# Nanobody designs against a DUF6950 family protein

The target was a DUF6950 family protein from the Rhizobium/Agrobacterium group.

Target sequence: MMCIEGALRAYVEAAEKQPVVWGESDCSAWAAKWVGAFHGRKLSVPHWRSQVEARQLIAEAGSLAALWTKVLSEYGLQQRYGAPEAGDVGIIETQVAGQVGVIFIHDALVVWRGEPAGARFLRPHPKAIVKVWALI

Starting nanobody, numbered sequentially along the chain: EVQLQASGGGLVQPGGSLRLSCAASGITSSIRITSWYRQAPGKQREVVATIFKGGLILYQDSVEGRFTISRDMAKNTVYLQMNSLKPEDTAVYFCNALARHGRAREYWGQGTQVTVSS

Predicted starting complex, target first:
Amino acid sequence: MMCIEGALRAYVEAAEKQPVVWGESDCSAWAAKWVGAFHGRKLSVPHWRSQVEARQLIAEAGSLAALWTKVLSEYGLQQRYGAPEAGDVGIIETQVAGQVGVIFIHDALVVWRGEPAGARFLRPHPKAIVKVWALI
Amino acid sequence: EVQLQASGGGLVQPGGSLRLSCAASGITSSIRITSWYRQAPGKQREVVATIFKGGLILYQDSVEGRFTISRDMAKNTVYLQMNSLKPEDTAVYFCNALARHGRAREYWGQGTQVTVSS
């Protein structure tokens, strides 16, 4: 088993025990923490403390994908155009919640933090994958 | 390259303690993740504790509260303090590192046996 997959399993399991807190453990903050922990330096992200503040930041950027693009390009993470790999982060489009930030698991499964608690899993259609950044 | 040397295994009674060490050498600044794995007879190898370069620490549920992973950055050594040991902790323990120097590469130390029995 790749040690990325083992670490990701533990990261997901830890999240399953914790409530979602806006700005600390929502889908964006959770993915940012994953990337920062891997590379050993924090991402430079705007601050938010509520869903309302998050929506305003997203609106100012144009979309969640646009906001992630700004943050991750400044961080130096490379966009991946091929198949996602375990540990990659990205944006998918969902019917109910619109764009969400996710971490990719093996074989097209994704995971993210959604209210009220724990982690959500989905196998998105390829068309629903908006953008992917390589963790490596 | 990175080389890993695991040590500290042994035989202890239930409730006892052991401290495992994983000394890293080579291009140690490239290490992103260090983990302890264990493999009991007839079972698959499983991760028990992980420490990220950025300091995030994660545990398997069955060891949380009993095991503590830590590191000494000056010695390039990661430790696993194992307290309140149970017979089900009996396994060969391996340290593992994921390093990134160009591309991601995984490195394994040799196993160290931990046996918990009366």
């Amino acid at each position: 088993m790749m040690c990325i997959e083992g670490a990701l399993r533990a990261y997901v399991e830890a999240a399953e025990k914790q409530p979602v807190v806006w700005g600390e453990s929502d889908c964006s903050a959770w993915a940012a923490k994953w990337v920062g922990a891997f590379h050993g330096r924090k991402l430079s992200v705007p601050h938010w403390r509520s869903q309302v503040e998050a929506r305003q930041l997203i609106a100012e950027a144009g979309s969640l994908a646009a906001l992630w693009t700004k943050v991750l390009s400044e961080y130096g993470l490379q966009q991946r155009y091929g198949a996602p790999e375990a540990g990659d982060v990205g944006i998918i489009e969902t019917q109910v919640a619109g764009q969400v930030g996710v971490i990719f698991i093996h074989d097209a499964l994704v995971v993210w933090r959604g209210e009220p608690a724990g982690a959500r899993f989905l196998r998105p259609h390829p068309k629903a994958i908006v953008k992917v950044w390589a963790l490596i | 390259e990175v080389q890993l040397q695991a040590s500290g295994g042994g035989l202890v009674q239930p409730g006892g303690s052991l401290r495992l060490s994983c000394a890293a050498s080579g291009i140690t600044s490239s290490i992103r993740i260090t983990s302890w794995y264990r493999q009991a007879p007839g079972k698959q190898r499983e991760v028990v504790a992980t420490i990220f370069k950025g300091g995030l620490i994660l545990y398997q549920d069955s060891v949380e509260g009993r095991f503590t992973i830590s590191r000494d950055m000056a010695k390039n050594t990661v430790y696993l303090q194992m307290n309140s040991l149970k017979p089900e902790d009996t396994a060969v323990y391996f340290c593992n590192a994921l390093a990134r120097h160009g591309r991601a590469r995984e490195y394994w130390g040799q196993g160290t046996q931990v046996t918990v029995s009366s």

All structures and binding outcomes here were computed, and none was measured experimentally.

## 1. Positions 52 and 106

The first design changed binder F to L at position 52 (CDR2) and E to D at position 106 (CDR3). F52 had packed against target A7, W34, A37 and F38, and E106 had hydrogen-bonded to the target C3 backbone. Predicted binding was stronger than that of the starting parent, and both mutations were kept.

L52 retained target W34 and A37, while D106 lost the hydrogen bond but touched M1 and C3. Binder K53 gained a backbone hydrogen bond to target A37, so the smaller leucine may have let CDR2 settle closer, though neither mutation was isolated.

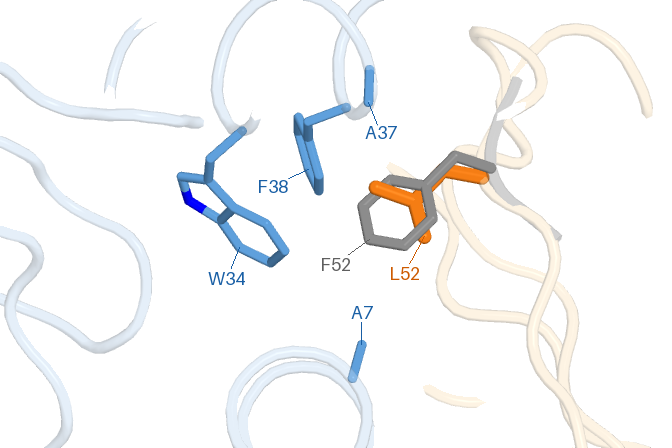
F to L at position 52, with the old side chain gray, the new one orange, and target A7, W34, A37 and F38 blue. Each close-up shows one of several predicted models, with close polar atoms joined by dashes; only those that persist from model to model count as bonds in the text.

## 2. Position 100

CDR3 was modified by R to L at position 100, where arginine had rested on target I136. Predicted affinity rose, and this became the parent.

L100 reached target F38 as well as I136. An uncharged side chain probably suited these hydrophobic neighbors better.

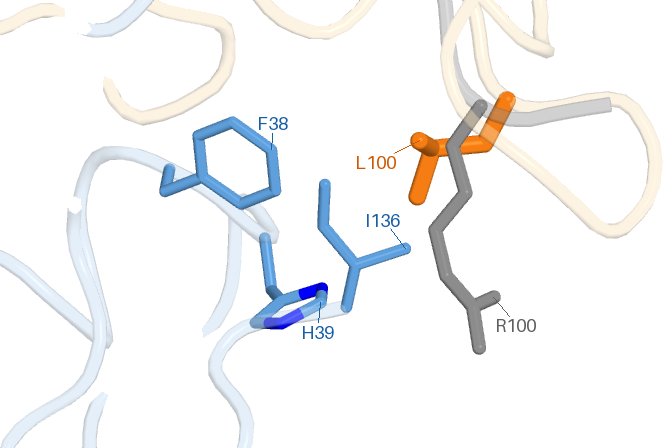
R to L at position 100, near target F38, H39 and I136.

## 3. Position 52

The mutation was L to P at position 52, where leucine had contacted target W34, A37 and F38. It was predicted to reduce affinity sharply and was discarded.

No reliable pose emerged. Proline may have distorted CDR2 as well as removing leucine's packing.

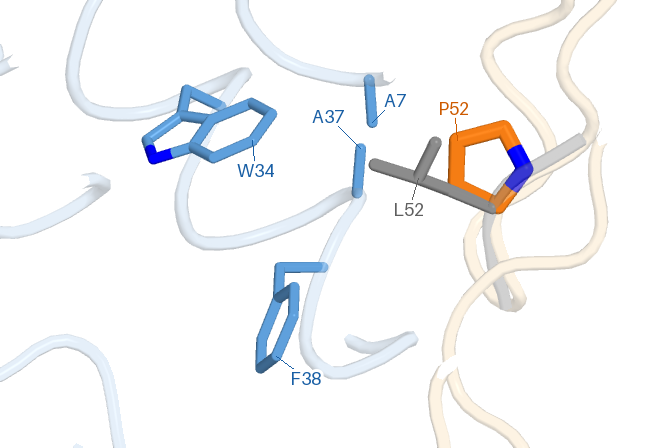
L to P at position 52, near target A7, W34, A37 and F38.

## 4. Positions 32, 35 and 98

This design combined R to K at position 32, S to N at position 35 and L to P at position 98. R32 had lain against target F38, S35 had grazed C3, and L98 had packed against C3, I4 and F38. The predicted effect was strongly unfavorable, so the parent stayed.

The binder could not be placed confidently. Proline at a central hydrophobic contact was a plausible but unisolated cause.

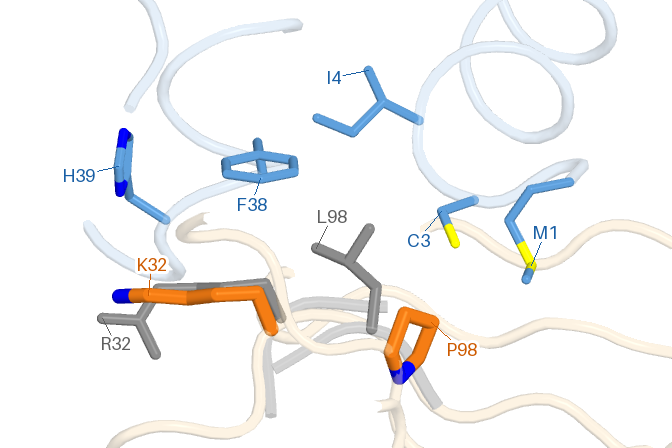
L to P at position 98 and R to K at position 32, near target C3, I4, F38 and H39.

## 5. Positions 35, 50 and 58

The mutations were S to T at position 35, T to I at position 50 and L to R at position 58. S35 and T50 had only brushed target C3 and A7, respectively, while L58 had covered A7, A10 and Y11. The design was a poorer predicted binder than the parent and was dropped.

I50 met target G6, and R58 formed a salt bridge with E13 but left A7 and Y11. Binder L52 also lost target W34. The new charge pair apparently did not repay the lost packing.

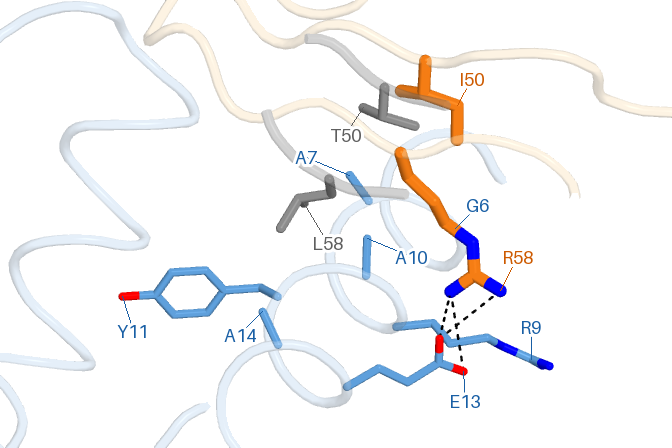
L to R at position 58 and T to I at position 50, near target G6, A7, A10, Y11 and E13.

## 6. Positions 33 and 102

Here I to K at position 33 (CDR1) accompanied G to S at position 102. I33 had sat against target C3, I4, A7 and F38, whereas G102 had no lasting contact. Predicted binding was far weaker than the parent's, and neither mutation was kept.

The pose was uncertain. Placing a charge among nonpolar residues seemed the likelier cause.

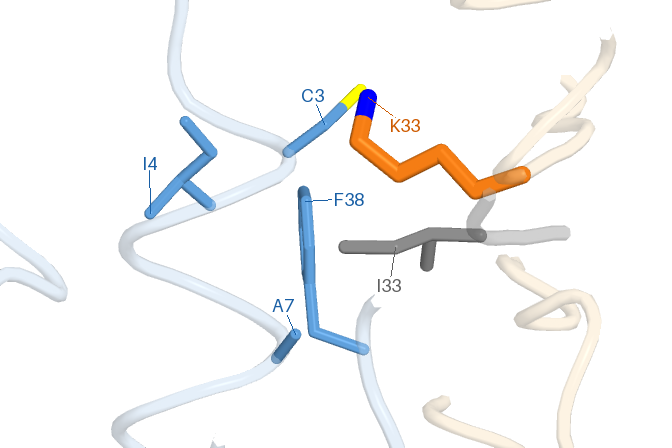
I to K at position 33, near target C3, I4, A7 and F38.

## 7. Position 54

CDR2 was altered by G to K at position 54, whose backbone had hydrogen-bonded to that of target A37. Predicted affinity fell steeply, and the parent stood.

No dependable complex was obtained. The turn may have needed glycine's backbone freedom or lacked room for a side chain.

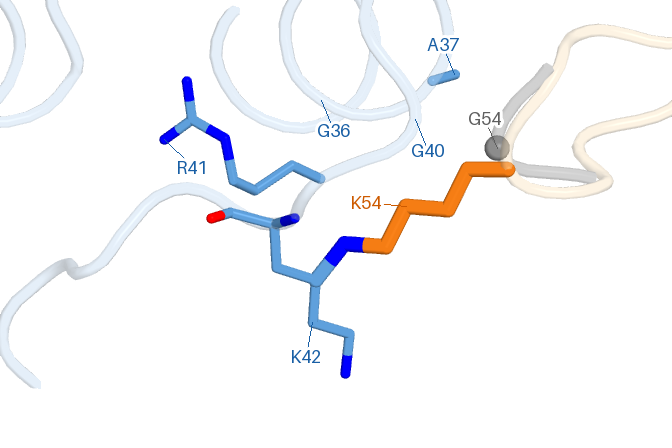
G to K at position 54, near target G36, A37 and G40.

## 8. Positions 33 and 106

This design paired I to L at position 33 with D to E at position 106, a reversion. I33 had contacted target C3, I4, A7 and F38, while D106 now only skimmed M2 and C3. The pair was predicted to enhance affinity and was carried forward.

L33 kept target C3 and F38. E106 packed against M1 and C3 and regained the C3 backbone hydrogen bond. Glutamate's longer reach may have helped, although leucine's share was unknown.

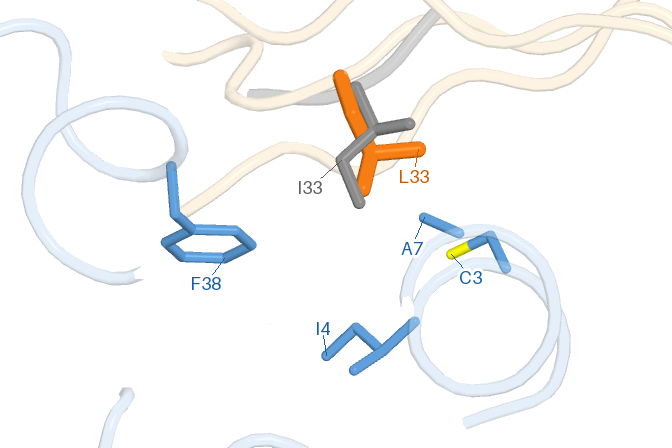
I to L at position 33, near target C3, I4, A7 and F38.

## 9. Positions 33, 53 and 56

The mutations were L to D at position 33, K to R at position 53 and L to E at position 56. L33 had touched target C3 and F38, K53 had touched H39 and G40, and L56 had touched Y11 and A37. The predicted effect was very unfavorable, and the design was set aside.

Its placement was unreliable, probably because carboxylates were costly to bury at hydrophobic contacts.

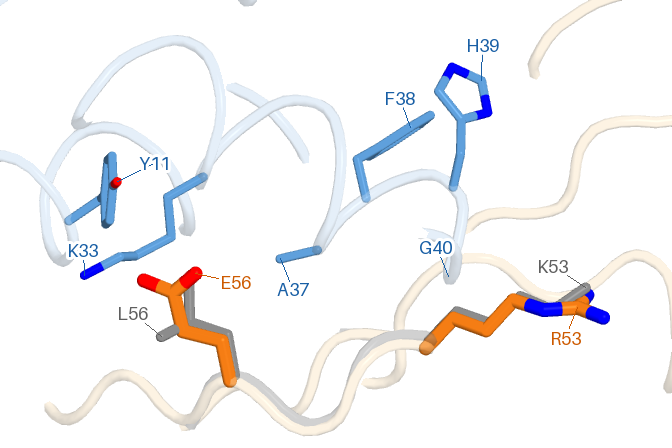
K to R at position 53 and L to E at position 56, laid onto the parent's pose near target Y11, A37, H39 and G40.

## 10. Positions 50 and 104

T to I at position 50 was combined with A to G at position 104. T50 had grazed target A7, and A104 had rested on I136. The design was a roughly equivalent predicted binder, and the parent was retained.

I50 packed against target A7, but binder L58 lost that contact, and G104 hardly reached the target. Small gains and losses may have canceled.

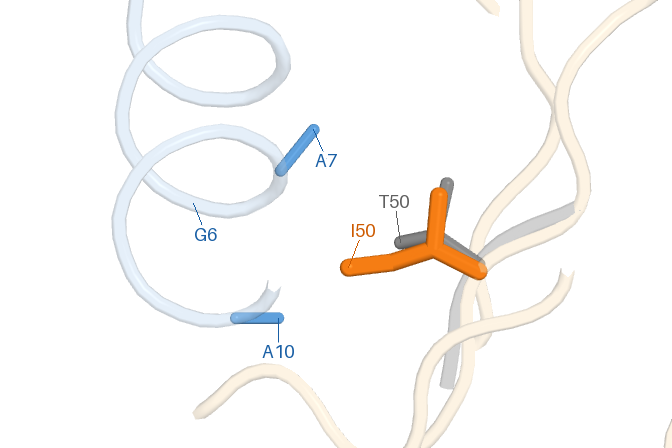
T to I at position 50, near target G6, A7 and A10.

## 11. Positions 50, 52 and 56

This design carried T to I at position 50, L to I at position 52 and L to R at position 56. T50 had brushed target A7, L52 had contacted W34, A37 and F38, and L56 had contacted Y11 and A37. Predicted binding was much weaker than the parent's, so nothing was kept.

No convincing pose resulted. Since I50 had been tolerated in design 10, the branching of I52 or the charge of R56 was more suspect.

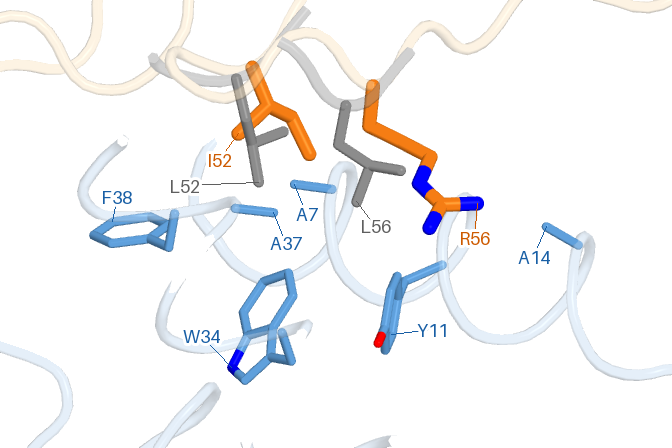
L to I at position 52 and L to R at position 56, near target Y11, W34, A37 and F38.

## 12. Positions 98 and 106

CDR3 received L to I at position 98 and E to L at position 106. L98 had packed against target M1, C3, I4 and F38, and E106 had touched M1 and hydrogen-bonded to the C3 backbone. Predicted affinity dropped sharply, and the parent remained.

I98 no longer reached target F38, and L106 touched C3 without hydrogen bonding. Either loss could have mattered.

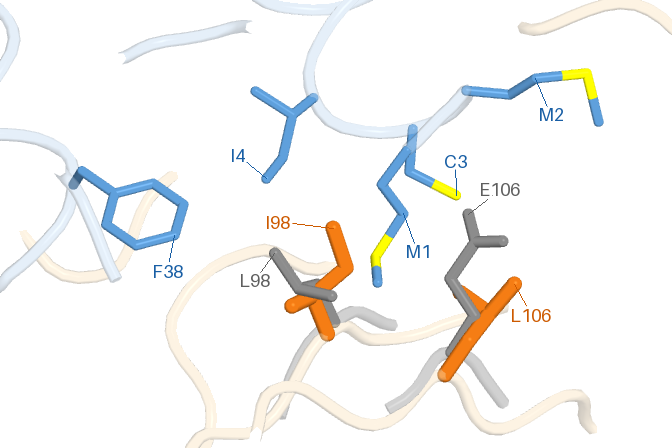
L to I at position 98 and E to L at position 106, near target M1, C3, I4 and F38.

## 13. Positions 30, 57 and 101

The mutations were S to G at position 30, I to T at position 57 and H to G at position 101. None of the old residues had touched the target consistently. The set was predicted to enhance affinity and became the parent.

The new residues also made no lasting contact, though binder E106 gained a hydrogen bond to the target M2 backbone. Direct contacts at the mutated sites did not explain the result, and the glycines may have eased the loops.

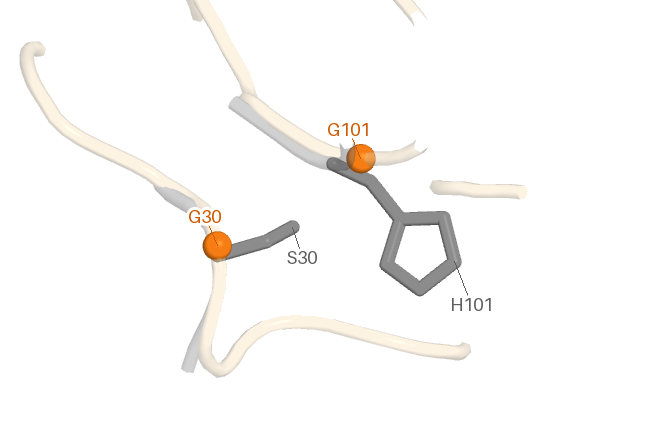
S to G at position 30 and H to G at position 101, with no target residue close enough to draw.

## 14. Positions 52 and 98

L to Q at position 52 was paired with L to I at position 98. L52 had contacted target W34, A37 and F38, and L98 had contacted M1, C3, I4 and F38. The predicted effect was strongly unfavorable, and both were dropped.

The pose was unresolved. A polar amide and a differently branched side chain may each have disturbed packing around target F38.

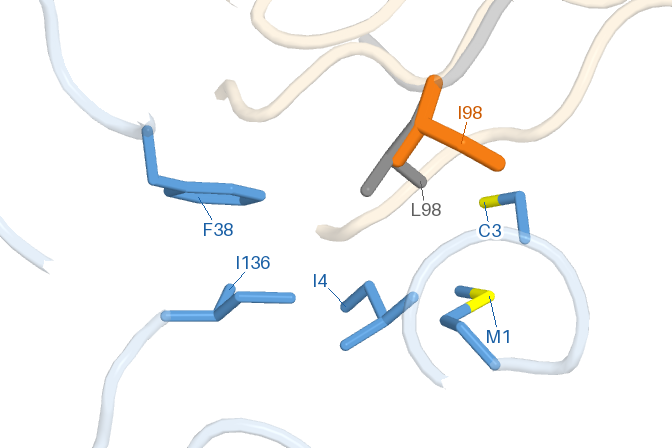
L to I at position 98, laid onto the parent's pose near target M1, C3, I4 and F38.

## 15. Positions 52 and 56

This design made L to S at position 52 and L to I at position 56. L52 had leaned on target W34, A37 and F38, and L56 on Y11 and A37. It was a far poorer predicted binder than the parent and was not kept.

S52 traded its packing for a hydrogen bond to the target A37 backbone, I56 added W34, and binder D61 lost its salt bridge with target K17. Serine was probably too small and polar to replace leucine.

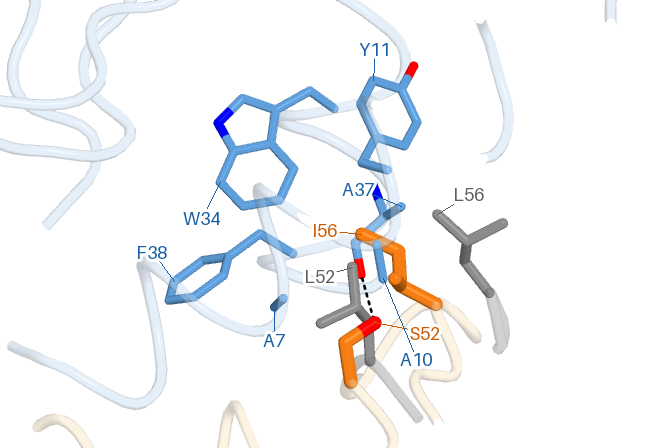
L to S at position 52 and L to I at position 56, near target Y11, W34, A37 and F38.

## What the predictions favored

Design 13 was the best overall, with a confidently modelled interface and far stronger predicted binding than the start. It carried the new residues G30, L33, L52, T57, L100 and G101.

Final sequence: EVQLQASGGGLVQPGGSLRLSCAASGITSGIRLTSWYRQAPGKQREVVATILKGGLTLYQDSVEGRFTISRDMAKNTVYLQMNSLKPEDTAVYFCNALALGGRAREYWGQGTQVTVSS

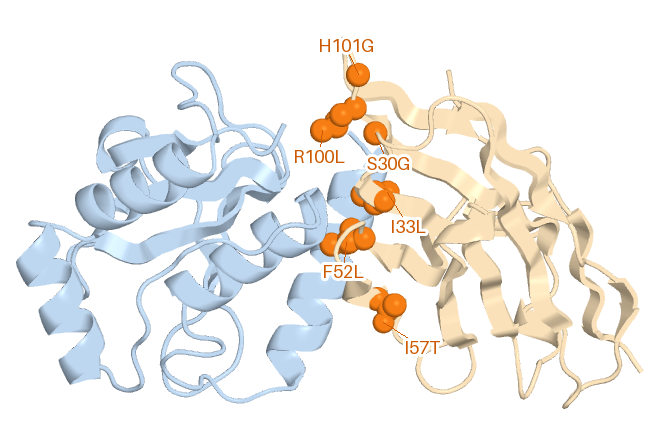
The final complex, with the target pale blue, the binder pale orange and side chains that differ from the start as orange spheres.

The predictions favored hydrophobic side chains against the target's mostly helical face. Binder L33, L52 and L98 surrounded target F38, L56 and L58 covered Y11 and neighboring alanines, and L100 rested on I136. Shape seemed to matter too, since every design with isoleucine at 52 or 98 fared much worse, although always alongside other mutations.

Polar contacts framed this patch. The favored arrangement had glycine at binder position 54, with CDR2 hydrogen-bonded to the target A37 backbone, and glutamate at 106 reaching the backbone of target M2 and C3. Binder R32 hydrogen-bonded to target H39, and framework D61 and E64 paired with target K17.

The predictions argued against proline or polar residues at binder position 52, lysine at 54, proline at 98, and charges at 33, 56 or 58. Only proline at 52 and lysine at 54 were tested alone, so the other warnings rested on combined mutations.